# Side-chain substitutions in a minibinder against an OB-fold protein

The target was an OB-fold domain-containing protein from Pseudomonadota.

Target sequence: MTAARVLDHVFGAPPIAAGLFDVDTSGAPFLMGGHCDRCDRYVFPYSESCPACLSGMKHVRLGGEGVIYSHTTVRTKPPYGLPQPYSVAFIDLNDAPLRIFALLDHSMAGGFRIGDRVKLKVGVIGHDGEGDPRARGYFTLKDSR

Starting binder: GLLLDFVANQREDGETRRVRIEIYRDEDTGLLVAKTTILDEDGNVVDPDSRVYRAPANAPDPLFFSVERN

Modelled complex:
Amino acid sequence: MTAARVLDHVFGAPPIAAGLFDVDTSGAPFLMGGHCDRCDRYVFPYSESCPACLSGMKHVRLGGEGVIYSHTTVRTKPPYGLPQPYSVAFIDLNDAPLRIFALLDHSMAGGFRIGDRVKLKVGVIGHDGEGDPRARGYFTLKDSR
Amino acid sequence: GLLLDFVANQREDGETRRVRIEIYRDEDTGLLVAKTTILDEDGNVVDPDSRVYRAPANAPDPLFFSVERN
Repeated sequence: MTAARVLDHVFGAPPIAAGLFDVDTSGAPFLMGGHCDRCDRYVFPYSESCPACLSGMKHVRLGGEGVIYSHTTVRTKPPYGLPQPYSVAFIDLNDAPLRIFALLDHSMAGGFRIGDRVKLKVGVIGHDGEGDPRARGYFTLKDSR
Repeated sequence: GLLLDFVANQREDGETRRVRIEIYRDEDTGLLVAKTTILDEDGNVVDPDSRVYRAPANAPDPLFFSVERN
């Protein structure tokens, strides 16, 4: 199918935004970002222009694994219909020099520690600003404890 | 405006420190900003100079964006 990617059937709803993530042939999700060959700089999400030199950026797969740098559980009223409470983290990617702010797996709340290995998942979580359900990326433990 | 405001623990210089993290969109650029402020155990600011990490690219979801790792 050469038309628009039908990720909403894979994830149960349209992605919160286009181009954030995709699935490989095994069904594993990965992040999509930008790389500037001139500066050797990476960005997520993708940007058409390098933030340093303004050269055109190439699309690049950033992988889907990383290590928790920081995390917390937020107990105040969430935006966008997220669970209350919800957990978030900064995650250092394995395959790019980027730190990702992202949701953590709600089903694993209380089970995350700084230094844990995590992997990307995609699921329907909350809604967009118009109230429509959307698929978002989140991270879960890579290894069972 | 301010989108998220919370306290987290993160590792700084081999130590775990409490930080306040504020995530907002810069009104002039529309880019997400993560402003971090180191706190003591009572919640008071330890270092008045906040560290500000700007997303290098537009991120439509404030719950999914990158900063560069230093």

All structures and effects on binding described here were computed predictions, not measurements.

## 1. Candidate Q10Y

The Q10Y variant looked, in the prediction, like a worse binder than the starting design. In the binder's first strand, Gln10 had rested against target Tyr69 and Ser70. Tyrosine kept only the Ser70 contact, and the losses elsewhere included the hydrogen bond from binder Glu12 to target Tyr69. The rigid ring may have fitted this edge less well than a flexible glutamine.

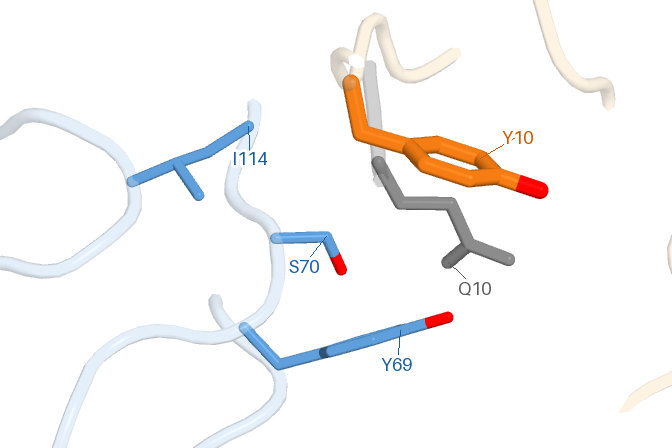
Q10Y beside target Tyr69, Ser70 and Ile114, with the old side chain in gray, the new one in orange and target residues in blue. In every panel, a dashed line is a polar contact in that particular model; the text counts only contacts that most of the models share.

## 2. Candidate F64W

For F64W, predicted affinity was compromised relative to the starting design. The binder's loop residue Phe64 had sat in a hydrophobic pocket formed by target Leu20, Phe21, Leu31, Phe44, Ile100, Ala102 and Gly137. Tryptophan, although larger, lost touch with Leu20 and Phe21, suggesting that its double ring could not settle into the same space.

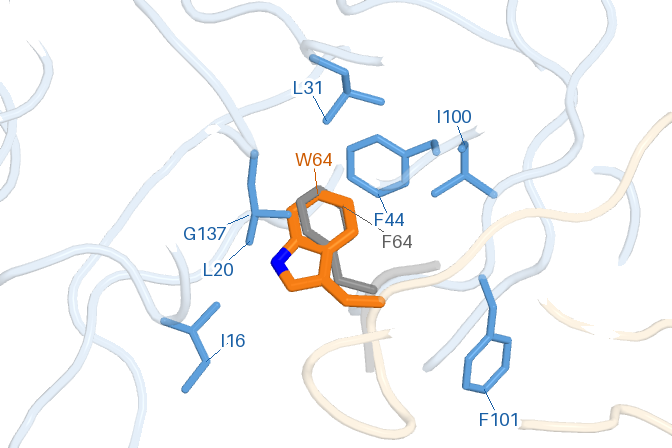
F64W among target residues including Leu20, Leu31, Phe44 and Ile100.

## 3. Candidate S66A

S66A improved predicted binding and was carried forward. In the binder's fifth strand, Ser66 had touched target Phe44 and Leu98 while its hydroxyl bonded to the Phe44 backbone. Alanine gave up that bond but kept the packing and the backbone pairing with Phe44. Burying a hydroxyl means stripping away its water, so a plain methyl group probably suited these nonpolar neighbors better.

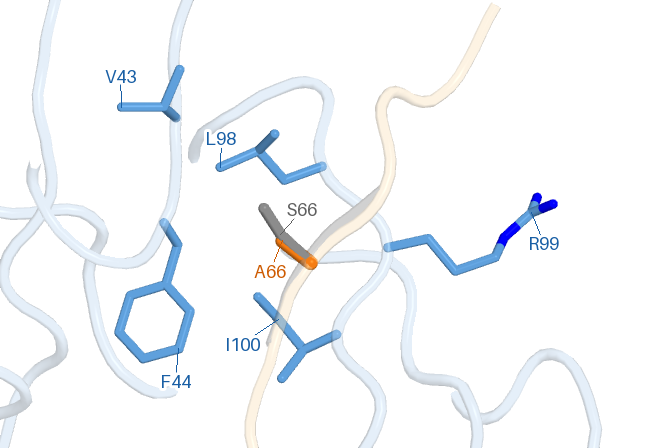
S66A with target Val43, Phe44, Leu98, Arg99 and Ile100.

## 4. Candidate D61I

The modelled D61I variant looked like a far worse binder than the best design so far, which now carried S66A. In the binder loop, Asp61 had touched target Ile16 and formed a salt bridge with target Arg136. Isoleucine lost both and met target Tyr80 instead, while contacts shifted along the loop. The charge pair may have helped hold this stretch in place.

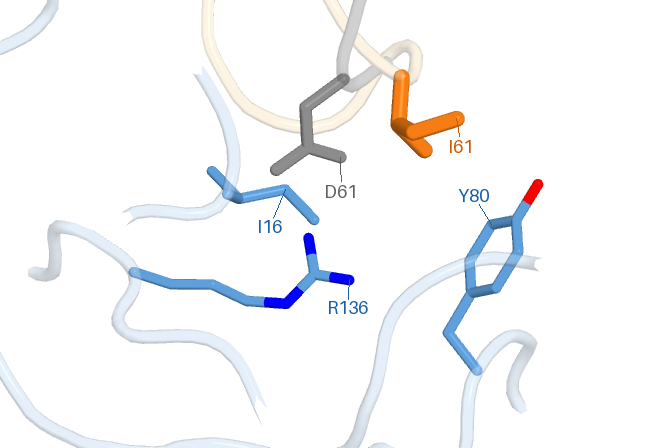
D61I near target Ile16, Tyr80 and Arg136.

## 5. Candidate R11T

With R11T, computed affinity fell below that of the best design so far. Binder Arg11, in the first strand, had hydrogen-bonded through its backbone to target Tyr69. Threonine paired with the Tyr69 backbone and added a contact with target Ile114, so the contacts did not explain the decline.

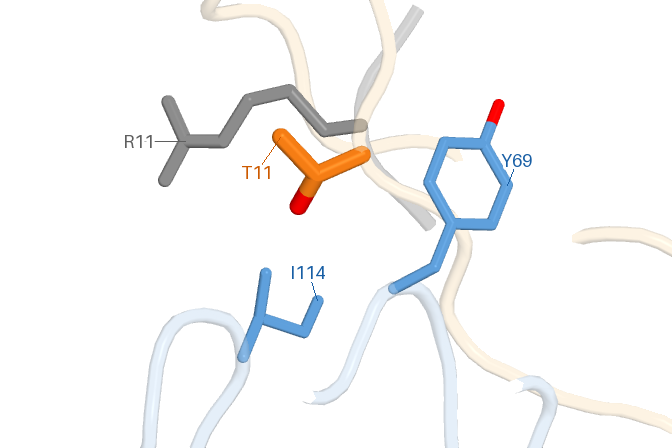
R11T alongside target Tyr69 and Ile114.

## 6. Candidate P56V

P56V strengthened predicted binding, making P56V/S66A the best design so far. Pro56 in the binder loop had lain against target Val43 and Pro51. Valine kept Val43 and exchanged Pro51 for target Phe44 and Leu98, the hydrophobic patch also touched by binder Ala66.

Covering this patch more fully may have outweighed the accompanying losses: the backbone bond from binder Ala66 to target Phe44, and a salt bridge from binder Arg69 to target Asp92.

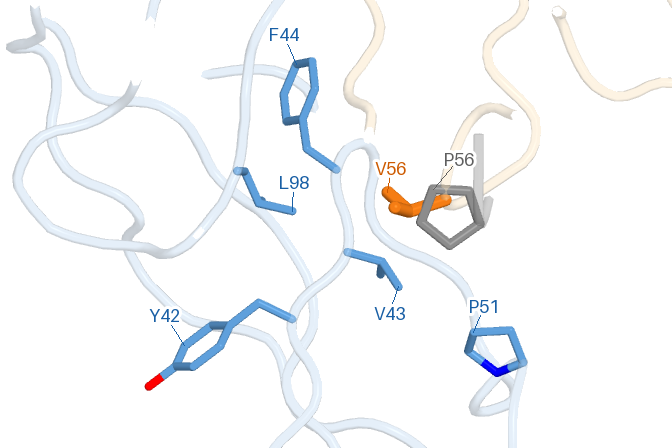
P56V with target Tyr42, Val43, Phe44, Pro51 and Leu98.

## 7. Candidate E68S

The E68S variant was predicted to bind neither better nor worse than the best design so far and was not kept. Glu68, in the binder's fifth strand, had formed a salt bridge with target Arg41, whereas serine only grazed target Pro97. The bridge apparently contributed little, as can happen when water competes for both charges.

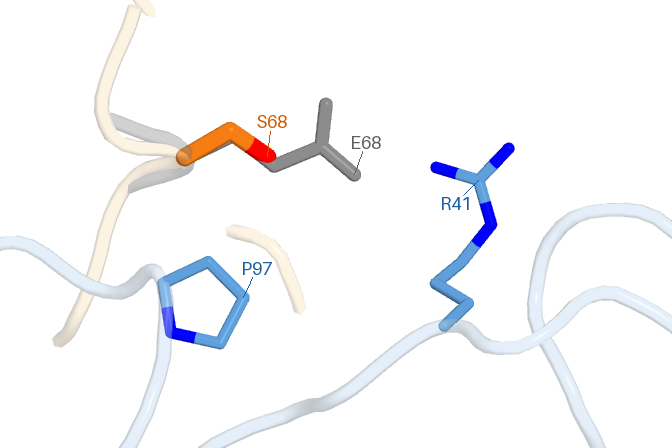
E68S near target Arg41 and Pro97.

## 8. Candidate A8T

Predicted affinity was essentially unaltered by A8T, so alanine stayed. In the binder's first strand, Ala8 had touched target Thr72, while threonine instead hydrogen-bonded to the backbone of target His71. Elsewhere, binder Ala66 regained its backbone bond to target Phe44, but binder Val56 lost target Val43 and Leu98. Gains and losses may have cancelled.

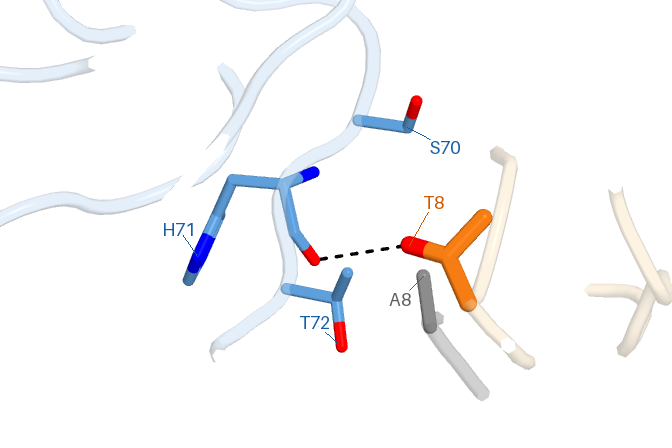
A8T beside target Ser70, His71 and Thr72.

## 9. Candidate L63E

L63E weakened modelled binding relative to the best design so far. Leu63 in the binder loop had leaned on target Leu82. Glutamate touched target Leu103 instead and formed a salt bridge with target Arg136, while binder Asp61 lost contact with target Ile16. Since Asp61 already paired with that arginine, another bridge probably did not repay the cost of placing a charge among nonpolar side chains.

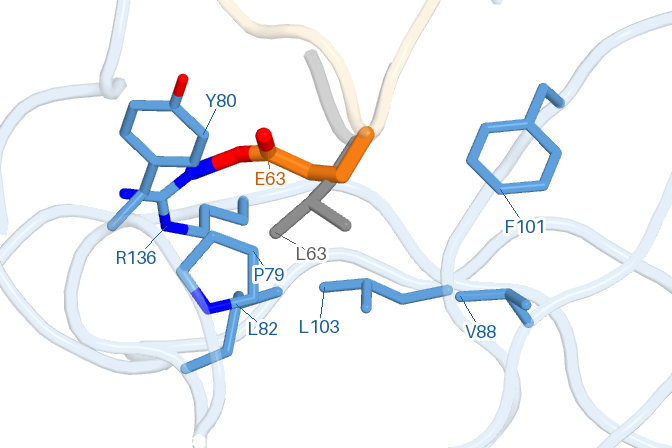
L63E among target residues including Tyr80, Leu82, Leu103 and Arg136.

## 10. Candidate A66S

The A66S variant, which restored the original serine, looked in the prediction like a worse binder than the best design so far. Serine kept alanine's contacts with target Phe44 and Leu98 and recovered the hydrogen bond to the Phe44 backbone. Alanine was thus favored with either proline or valine at binder position 56, supporting the idea that this site preferred a nonpolar group.

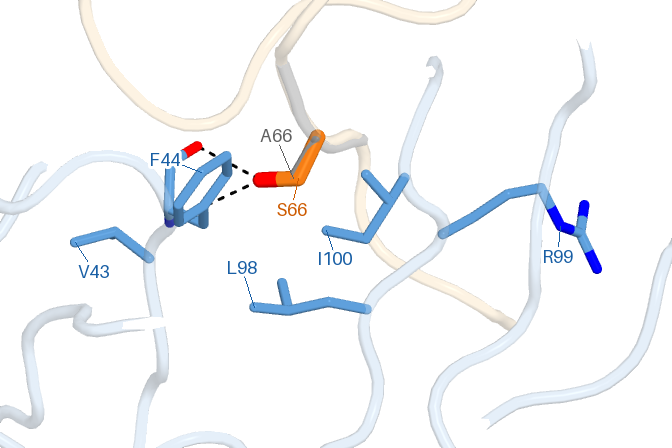
A66S with target Val43, Phe44, Leu98, Arg99 and Ile100.

## 11. Candidate R69I

For R69I, expected affinity was about the same, and the substitution was set aside. Near the binder's C-terminus, Arg69 had hydrogen-bonded to the backbones of target Leu93 and Ala96. Isoleucine lost those bonds but still touched target Asp92, Pro97 and Leu98, added Arg99, and preserved the backbone pairing with Pro97. Packing and main-chain bonding seemed sufficient here.

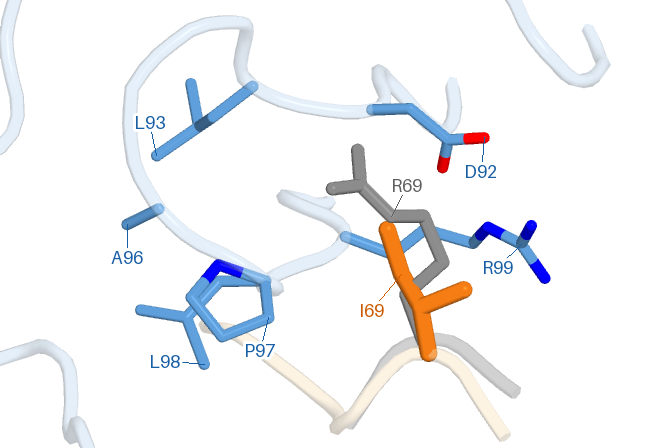
R69I among target Asp92, Leu93, Ala96, Pro97, Leu98 and Arg99.

## 12. Candidate P62Q

P62Q greatly weakened predicted binding compared with the best design so far. Binder Pro62 had rested against target Tyr80, whereas glutamine met target Ala17 and bonded through its backbone to target Arg136. Binder Val56, Ala57 and Ala59 lost contacts, and binder Asp61 came close to the likewise negative target Asp128. Proline restricts the backbone, and removing it probably let the loop adopt a less suitable shape.

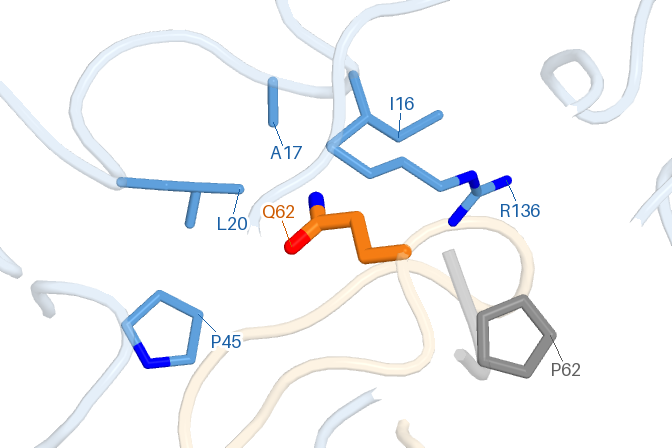
P62Q near target Ile16, Ala17, Leu20, Pro45 and Arg136, with the earlier binder superimposed on the new pose.

## 13. Candidate E68D

The modelled E68D variant looked neither stronger nor weaker than the best design so far, so glutamate remained. The shorter aspartate preserved the salt bridge to target Arg41. Together with E68S, this suggested that neither side-chain length nor negative charge mattered much at this strand position.

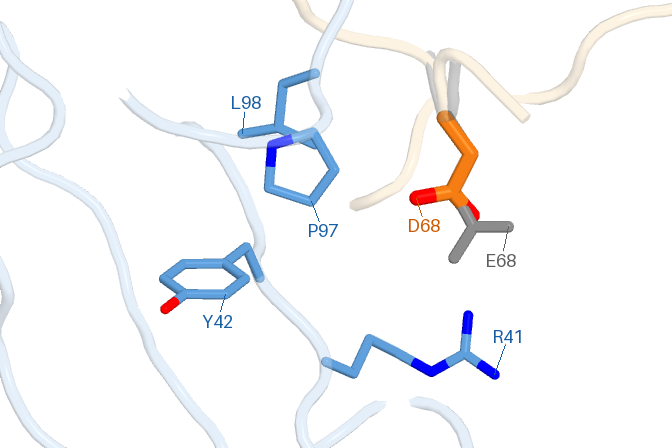
E68D beside target Arg41, Tyr42, Pro97 and Leu98.

## 14. Candidate A66L

Predicted affinity was severely compromised by A66L. Like alanine, leucine touched target Phe44 and Leu98, and it even restored the backbone pairing with Phe44. However, despite gains elsewhere, binder Val56, Ala57 and Phe64 lost their respective contacts with target Leu98, Val43 and Ile100. The larger side chain probably crowded a space suited to a methyl group and displaced its neighbors.

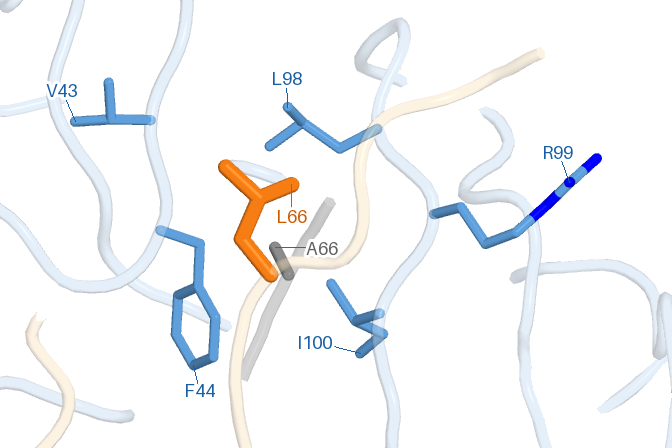
A66L with target Val43, Phe44, Leu98, Arg99 and Ile100.

## 15. Candidate E68P

E68P weakened computed binding relative to the best design so far. Proline gave up the salt bridge to target Arg41 and only brushed target Pro97 and Leu98. Serine had lost the same bridge without penalty, so the likelier cause was proline's constrained backbone, which generally fits poorly in a strand.

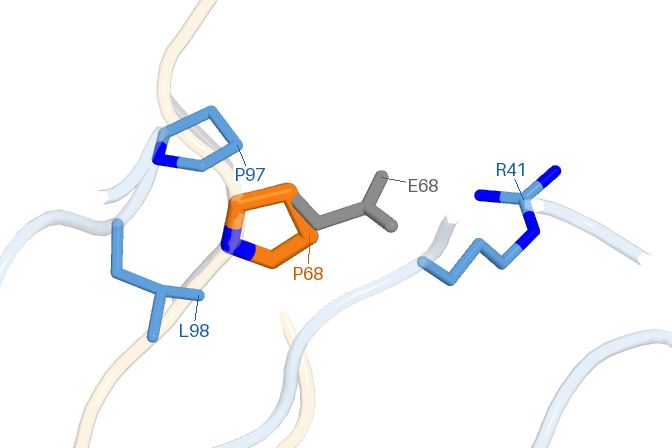
E68P near target Arg41, Pro97 and Leu98.

## 16. Candidate F64L

The F64L variant was predicted to bind about as well as the best design so far and was not adopted. Of the target pocket that phenylalanine had filled, leucine reached only Phe44 and Ala102. Neighboring binder Leu63 gained contacts with target Tyr80 and Leu103, which may have compensated. The pocket seemed to tolerate a smaller hydrophobic residue more readily than the bulkier tryptophan.

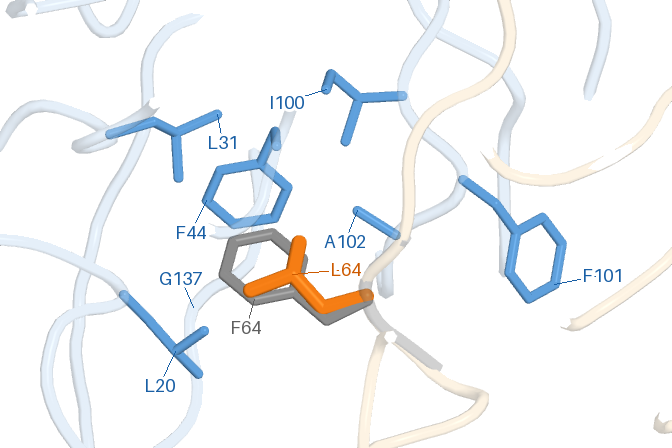
F64L among target residues including Leu20, Leu31, Phe44, Ile100 and Ala102.

## The final design

The best design overall was P56V/S66A. It was predicted to bind far better than the starting design, and its interface was modelled with confidence.

Final binder: GLLLDFVANQREDGETRRVRIEIYRDEDTGLLVAKTTILDEDGNVVDPDSRVYRAVANAPDPLFFAVERN

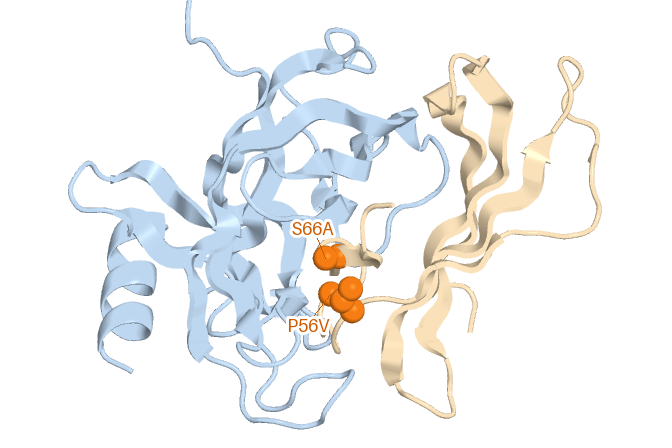
The final complex, with the target in pale blue, the binder in pale orange and the P56V/S66A side chains as orange spheres.

## What this target wants from a binder

In the models, the interface centered on the binder's loop and fifth strand, from Val56 to Arg69. Binder Phe64 filled the hydrophobic pocket, while Phe65, Val67 and Arg69 paired with the backbones of target Phe101, Arg99 and Pro97. Binder Leu4, Phe6, Ile21 and Ile23 added nonpolar contacts around target Phe90 and Phe101, although these positions were never varied.

The predictions favored valine at binder position 56 and alanine at 66, both against target Phe44 and Leu98. They also favored keeping the loop's acidic Asp61 beside target Arg136, its rigid Pro62, its nonpolar Leu63, and phenylalanine or leucine at 64. Binder positions 8, 68 and 69 were more permissive, accepting threonine, serine or aspartate, and isoleucine, respectively.

The predictions argued most strongly against leucine at binder position 66, isoleucine at 61 and glutamine at 62. They also disfavored tyrosine at 10, threonine at 11, glutamate at 63, tryptophan at 64, serine at 66 and proline at 68. On the target's hydrophobic surfaces, they favored a nonpolar side chain of suitable size over an extra hydrogen bond or salt bridge.